User: What is the starting design, and how does it sit on its target?
The target is a DUF4280 domain-containing protein from Actinomycetes: MPGYLLTTATVATCPHGGSASFTASQDRVLADGAPVLVVSDSTTIAGCPFMVGNVASPCTTVRWQAPAVRVTAGDPVLLDTSVGLCLSAASAPQGTLQISTNQSKVEGT
The binder is a nanobody: QVQLQESGGGLVQAGGSLRLSCAASGRTDSIDVMGWFRQAPGKEREFVAAVFWIGGTTYYADSVKGRFTISRDNAKNTVFLQMNSLKPEDTAVYYCAGARLGSNLTSESDYDYWGKGTQVTVSS

Structure prediction before any mutation:
């Protein structure tokens, strides 16, 4: 299933409104002028306000699934069809990353 | 639109068990979490349990922890609430609810979709 490559310029949030920050492990392979992200790259979330009752449970990191099958930049690249699990500090999945802005020029499988 | 349909309510003696089901239909891709709330006569509606659709993380109200189990069937867009060791205090109308985005899992105002409710009555 084709999808558009995610890059360091991708804008995404957790379902609760926390902002994602991407760290690319390489800067040689670009899409629309920005380094592409791979499945092993670190993605962190800041500012997530999620609560369970009176106890804060903010999303802090992302665990990626379903990266590209054919396209790599050392590791498989991430696509807008990939699934980013938003994790609490206890590594509990609390939703999936929501991509609001991404480049629309470079597709992969 | 999303429609939620509860089933499985009824009358049961204290110490017994019931299993509630909630089937989601329509544009279910707009739901990240599904859960159960309940409202006893003369009381405000309160959170019971929730499960995240992706990843399967669950949360429970303290009053039901250890007795109730929430689960999901991804293929059928269905959530279940297994209620064991039922007490008369569990008597309520149980509502299925779904949410896409929300800042507090136990706040009913953060849930976008609601079922019509199913009555659970626990006799002593």
């Amino acid at each position: 299933m084709p999808g558009y490559l995610l890059t360091t310029a991708t804008v995404a949030t957790c379902p609760h409104g926390g902002s994602a920050s991407f760290t690319a492990s390489q800067d040689r392979v670009l899409a629309d002028g920005a380094p592409v992200l791979v499945v092993s790259d670190s993605t962190t979330i800041a500012g997530c306000p999620f609560m369970v009752g009176n106890v804060a449970s903010p999303c802090t990191t992302v665990r990626w699934q379903a990266p590209a099958v054919r396209v790599t930049a050392g590791d498989p690249v991430l696509l807008d069809t990939s699934v980013g699990l938003c994790l609490s500090a206890a590594s509990a999945p609390q939703g999936t990353l929501q991509i609001s802005t991404n480049q629309s020029k470079v597709e992969g499988t | 639109q999303v429609q939620l349909q509860e089933s499985g309510g009824g009358l049961v003696q204290a110490g017994g068990s019931l299993r509630l089901s909630c089937a989601a239909s329509g544009r279910t891709d707009s739901i990240d979490v599904m859960g159960w709330f309940r409202q006893a006569p003369g009381k405000e509606r309160e959170f019971v349990a929730a499960v995240f659709w992706i990843g399967g993380t669950t949360y429970y109200a303290d009053s039901v922890k250890g007795r109730f189990t929430i689960s999901r069937d991804n293929a059928k867009n269905t959530v279940f609430l297994q209620m064991n060791s039922l007490k008369p205090e569990d008597t309520a109308v149980y509502y299925c609810a779904g949410a896409r985005l929300g800042s507090n899992l136990t706040s009913e105002s953060d849930y976008d979709y609601w079922g019509k409710g199913t009555q659970v009555t626990v006799s002593s």

Reply: Nothing here is measured in a lab: the structures are computed, and each effect is judged from the predicted interface. Numbering is sequential along each chain, not an antibody scheme.

The binder uses mainly CDR2 and CDR3. In CDR2, Phe52 rests against the target's Phe50, Gln94 and Gly95, and Ile54 against Leu85. Thr57 hydrogen-bonds to the backbone of target Pro93, while Tyr59 touches Val52 and bonds to Gln94. In CDR3, Arg100 bonds to target Gln98, Leu101 meets Pro15, and residues 103 to 106 follow the target loop from Phe50 to Gly53.

User: Is the F52L variant predicted to be an upgrade or a downgrade for binding?

Reply: A downgrade. Of the target residues that the binder's Phe52 covers, leucine keeps Gln94 but lets go of Phe50 and Gly95. Binder Tyr59 also loses its hydrogen bond, though Leu101 picks up target His16. A branched side chain probably covers this surface less well than a flat ring.

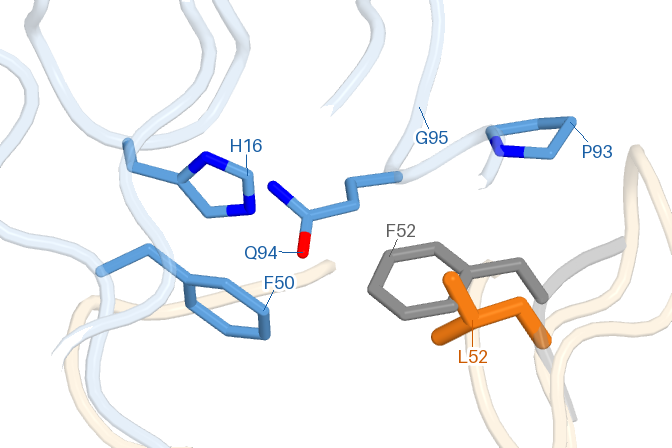
F52L near target Phe50, Gln94 and Gly95, with the old side chain gray, the new one orange and target residues blue. These views use one predicted model apiece and draw its polar contacts as dashes; the text follows the consensus of the predictions, so the two can differ.

User: Is the Y59E variant expected to bind less well than the starting design?

Reply: Yes, much weaker binding is predicted. The binder's Tyr59 offers a ring to target Val52 and a hydrogen bond to Gln94. With glutamate, the complex cannot be placed reliably, perhaps because a charge replaces the ring beside a nonpolar valine.

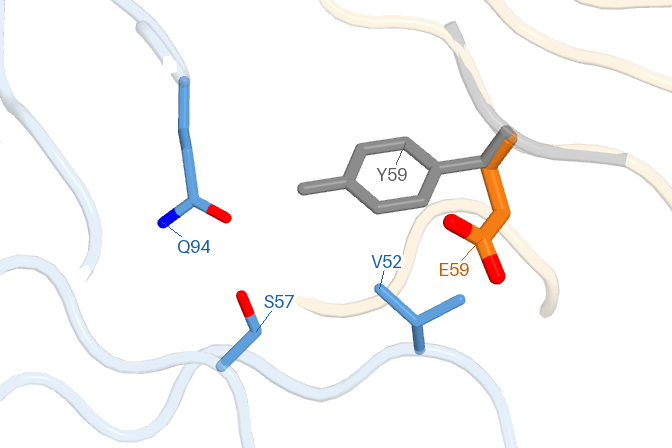
Y59E laid onto the earlier pose, near target Val52 and Gln94.

User: Explain what F52Y, I54P and G55D together do to predicted binding.

Reply: They impair it severely. Originally, binder Phe52 and Ile54 make nonpolar contacts and Gly55 grazes target Pro93, but the variant has no dependable docking. A new hydroxyl, a rigid proline and a charge could each disturb CDR2, so none can be singled out.

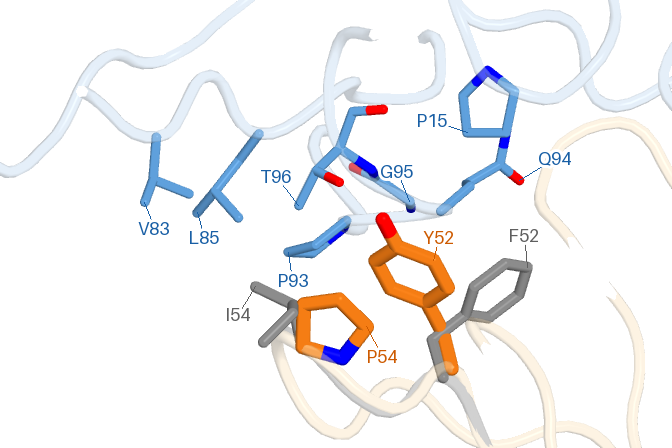
F52Y and I54P laid onto the earlier pose, near target Leu85 and Pro93 to Thr96.

User: What is the predicted net effect on binding of L105D?

Reply: A large net loss. The binder's Leu105 lies against target Phe50 and Val52, and its backbone hydrogen-bonds with that of Met51. Aspartate leaves the binding position uncertain, plausibly because shedding water from a charge is costly on such an oily patch.

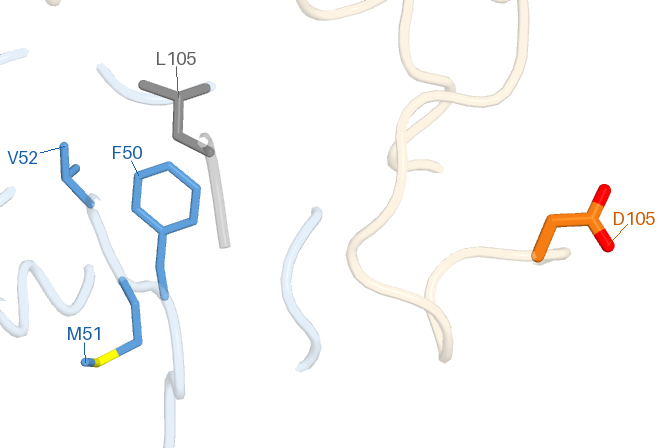
L105D laid onto the earlier pose, near target Phe50, Met51 and Val52.

User: Which direction does predicted binding move with V33Y?

Reply: Sharply upward. Val33, in the binder's CDR1, has no consistent contact, whereas tyrosine reaches target Phe50. Neighbouring Asp32 now touches target Pro15 and hydrogen-bonds to His16. The larger ring seems to fill a gap and bring CDR1 into the interface, outweighing the loss of binder Tyr59's bond to Gln94. This becomes the best design so far.

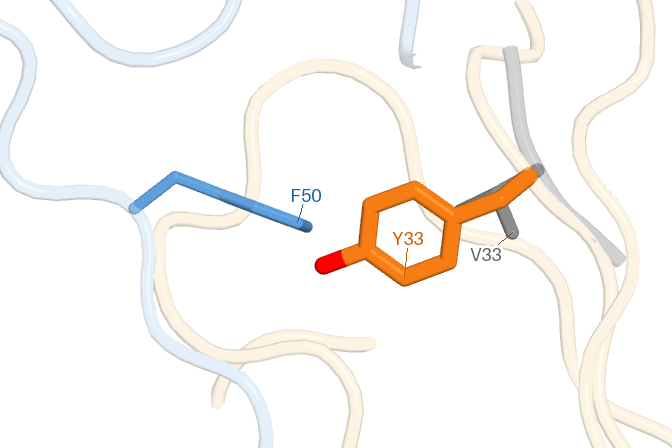
V33Y beside target Phe50.

User: Is adding G55Y expected to increase affinity?

Reply: No; a large decrease is expected. The binder's Gly55 only brushes target Pro93, and with tyrosine no trustworthy arrangement emerges. Glycine permits backbone angles that other residues resist, and this CDR2 turn may depend on them.

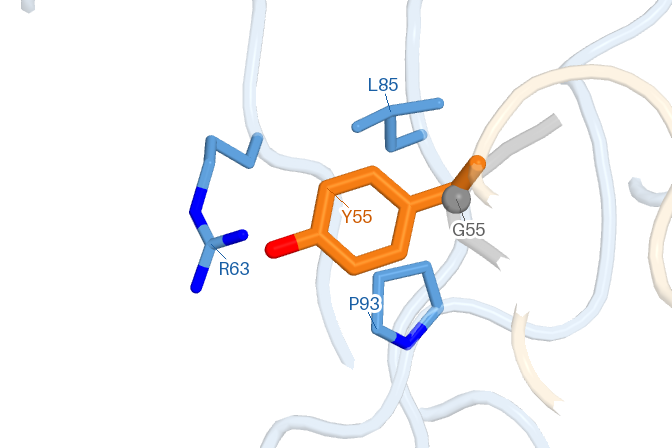
G55Y near target Arg63, Leu85 and Pro93.

User: In the predictions, is the S103I variant an upgrade or a downgrade on the best design so far?

Reply: An upgrade. The binder's Ser103 contributes only backbone pairing with target Met51. Isoleucine keeps that and adds contact with His16 and Pro49, probably because a larger nonpolar side chain can cover their rings. S103I is carried forward with V33Y.

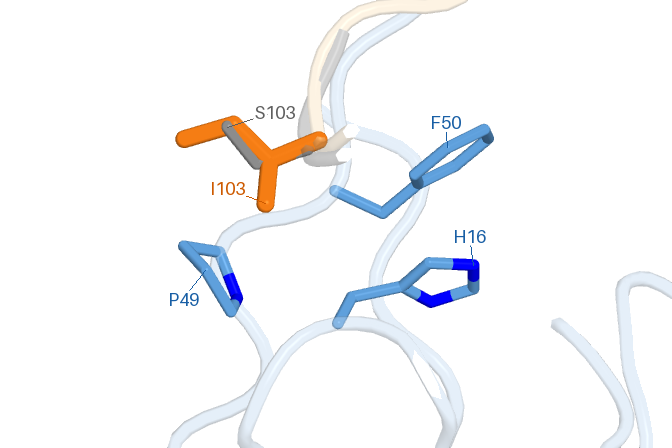
S103I near target His16, Pro49 and Phe50.

User: On this updated design, is G55Y predicted to weaken binding?

Reply: Yes, far weaker binding is expected. This time tyrosine is seen lying against target Leu85 and Pro93, where glycine hardly makes contact. However, binder Asp32 loses target Pro15, and binder Ile54 loses Thr96. The ring apparently finds room at the expense of the fit elsewhere.

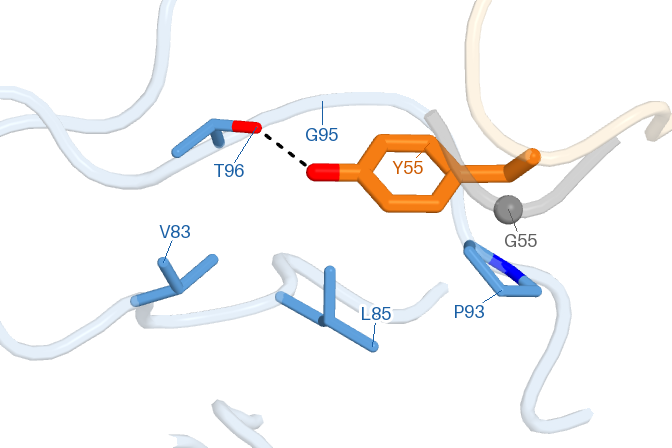
G55Y near target Leu85, Pro93 and Thr96.

User: Explain what L105F does to modelled binding.

Reply: It impairs it greatly. The binder's Leu105 fits against target Phe50 and Val52 while pairing with the Met51 backbone, but phenylalanine yields no reliable complex. Since it too is nonpolar, the site probably selects for size and shape as well.

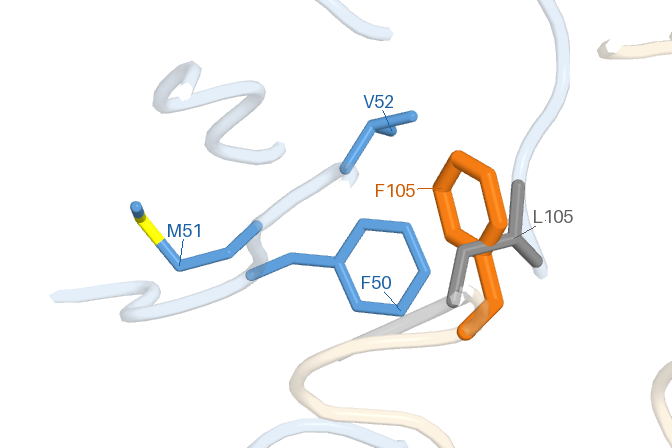
L105F laid onto the earlier pose, near target Phe50, Met51 and Val52.

User: What is the computed net effect when the best design so far takes D32E, G102P and T106F?

Reply: A net gain in predicted binding. The binder's longer Glu32 keeps target Pro15 and trades aspartate's bond to His16 for hydrogen bonds to Gln98 and to Thr96, including its backbone. Pro102, like the glycine, only skims the target, but may stiffen CDR3. Phe106 keeps threonine's contact with target Val52 and Gly53 without its hydrogen bond.

Elsewhere, binder Tyr33 gains bonds to target His16 and the Gln94 backbone, and Phe52 exchanges target Phe50 for Leu85. Binder Ile54 draws back from Thr96, and Ile103 from His16. All three mutations are carried forward, though their separate shares are unknown.

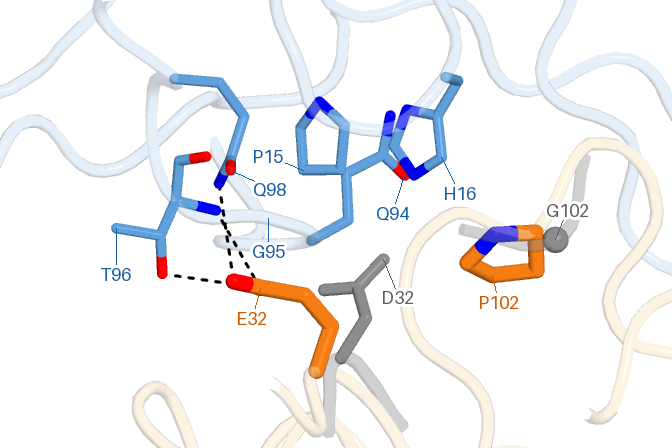
D32E and G102P near target Pro15, His16, Thr96 and Gln98.

User: Which way is binding predicted to move with G55D?

Reply: Downward. Aspartate presses on target Pro93, which the binder's Gly55 merely grazes, and binder Glu32 gains contact with Thr96. Those additions do not explain the loss. As with tyrosine, giving up glycine may strain the turn.

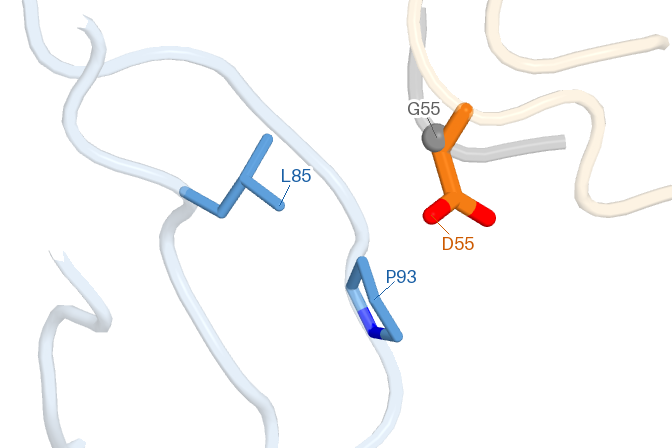
G55D near target Leu85 and Pro93.

User: Are Y33A, I54Q and F106D together expected to increase affinity?

Reply: No; a steep decrease is expected. In the binder, Ala33 loses tyrosine's hold on target His16, Phe50 and Gln94. Gln54 sits closer to target Leu85 and Thr96 than isoleucine does, and Asp106 swaps packing on Val52 and Gly53 for a bond to the Gly53 backbone. Binder Phe52 also slips from Leu85 and Pro93 back toward Phe50. Given the V33Y result, removing Tyr33 is a likely contributor, but this variant does not isolate it.

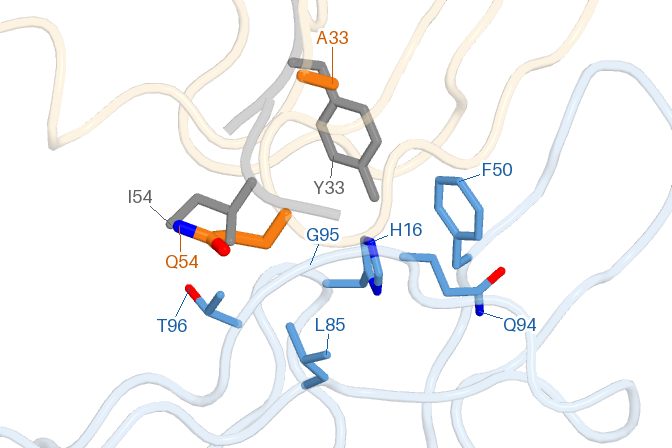
Y33A and I54Q near target His16, Phe50, Leu85, Gln94 and Thr96.

User: Is the I103R variant a predicted upgrade or downgrade?

Reply: Neither; a sideways move. Like the binder's Ile103, arginine touches target Pro49 and pairs with the Met51 backbone. Its hydrocarbon stem can probably stand in for isoleucine while the charge stays in water. The best design so far keeps Ile103.

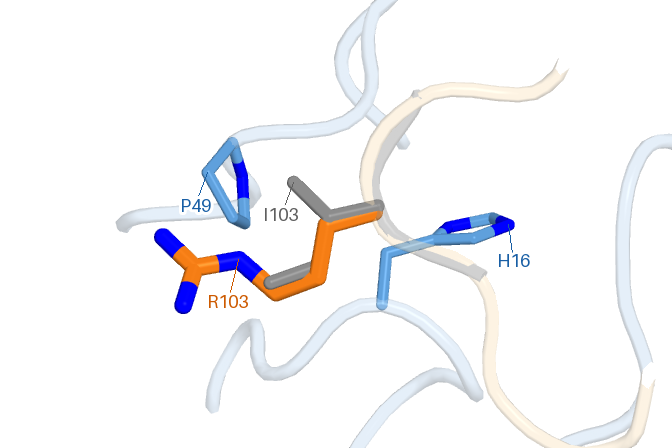
I103R near target His16 and Pro49.

User: Is the L105H variant expected to bind less well than the best design so far?

Reply: Yes, considerably weaker binding is predicted. The binder's Leu105 sits against target Phe50 and pairs with Met51, while histidine leaves the docking unresolved. Taken with aspartate and phenylalanine, this suggests a snug site that suits neither polar groups nor rings.

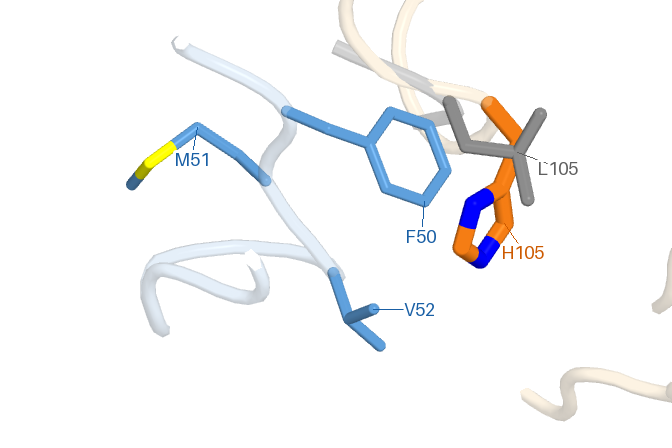
L105H laid onto the earlier pose, near target Phe50, Met51 and Val52.

User: Explain what F52H does to computed binding.

Reply: It impairs it. The binder's Phe52 now spans target Leu85, Pro93, Gln94 and Gly95. Histidine keeps the last two and hydrogen-bonds to the Gly95 backbone, but gives up Leu85 and Pro93. The new bond apparently cannot repay the lost nonpolar coverage.

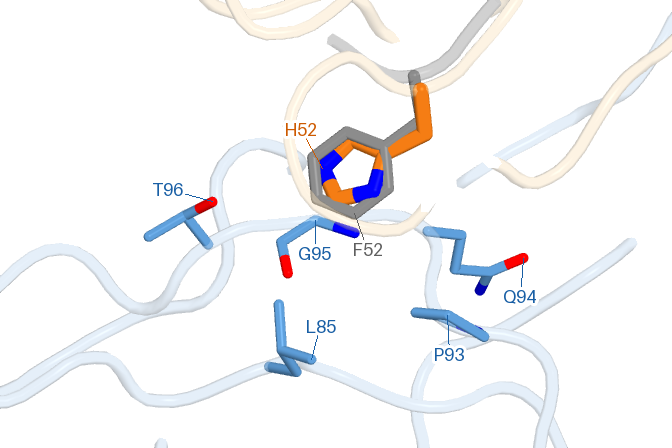
F52H near target Leu85 and Pro93 to Thr96.

User: What net effect is predicted for F52L on the best design so far?

Reply: A net loss, as on the starting design. Leucine retains target Pro93, Gln94 and Gly95 but, unlike the binder's Phe52, misses Leu85, even as binder Ile54 regains Thr96. Together with histidine, it suggests that this position needs both breadth and nonpolar character.

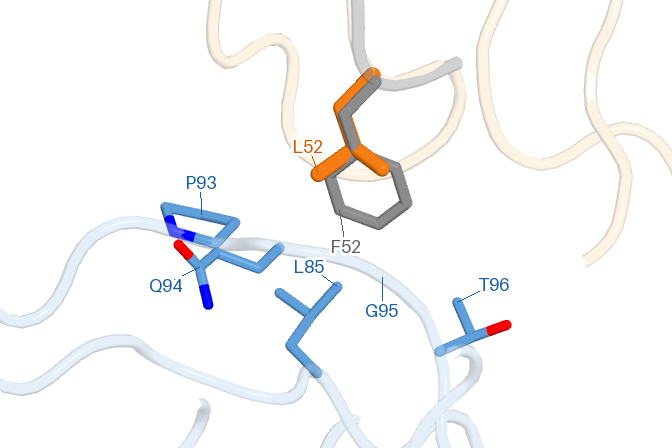
F52L near target Leu85 and Pro93 to Thr96.

User: Which direction does modelled binding move with F52N, G55I and P102T?

Reply: Far downward. The binder's Asn52 only skims target Gln94 and Gly95, abandoning most of phenylalanine's patch. Ile55 adds contact with target Pro93 and Gln94, and Thr102 forms a backbone bond with Pro15 that proline lacks. Binder Glu32 and Leu101 both lose target Gln98. The loss fits the other variants at positions 52 and 55, though it cannot be assigned to one mutation.

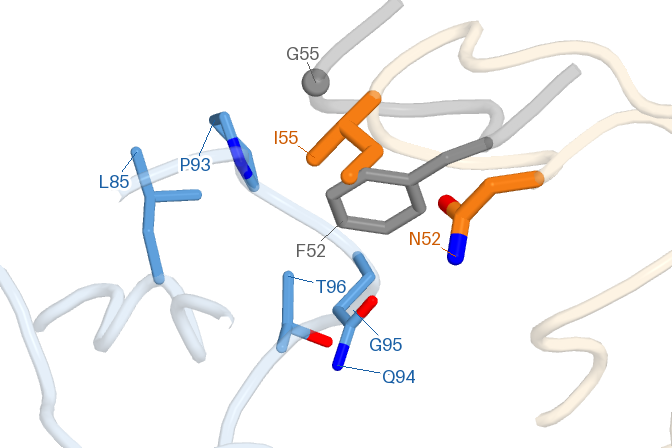
F52N and G55I near target Leu85 and Pro93 to Thr96.

User: Which design is best overall?

Reply: The one carrying D32E, V33Y, G102P, S103I and T106F. It has a confidently modelled interface and is predicted to bind far better than the start.
Its sequence is: QVQLQESGGGLVQAGGSLRLSCAASGRTDSIEYMGWFRQAPGKEREFVAAVFWIGGTTYYADSVKGRFTISRDNAKNTVFLQMNSLKPEDTAVYYCAGARLPINLFSESDYDYWGKGTQVTVSS

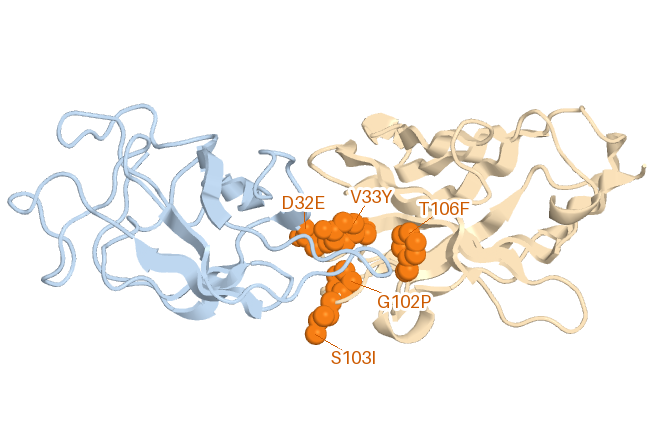
The whole final complex, with the target pale blue, the binder pale orange and side chains that differ from the start as orange spheres.

User: What does this target want from a binder?

Reply: The predictions favor aromatic and nonpolar coverage, supported by backbone hydrogen bonds. At binder position 33, they favor a tyrosine that reaches target Phe50 and can bond to His16 and Gln94. Position 52 does best with phenylalanine across target Leu85 and Pro93 to Gly95, and position 59 with tyrosine against Val52.

In CDR3, they favor leucine at 105 against target Phe50, backbone pairing with Met51, and a side chain at 103 long enough to reach Pro49, whether isoleucine or arginine. Glu32, Pro102 and Phe106 are favored as a set.

They argue against smaller or polar replacements for the binder's Phe52, glutamate at 59, a charge or ring at 105, and replacing Gly55, even when the new side chain makes more contact.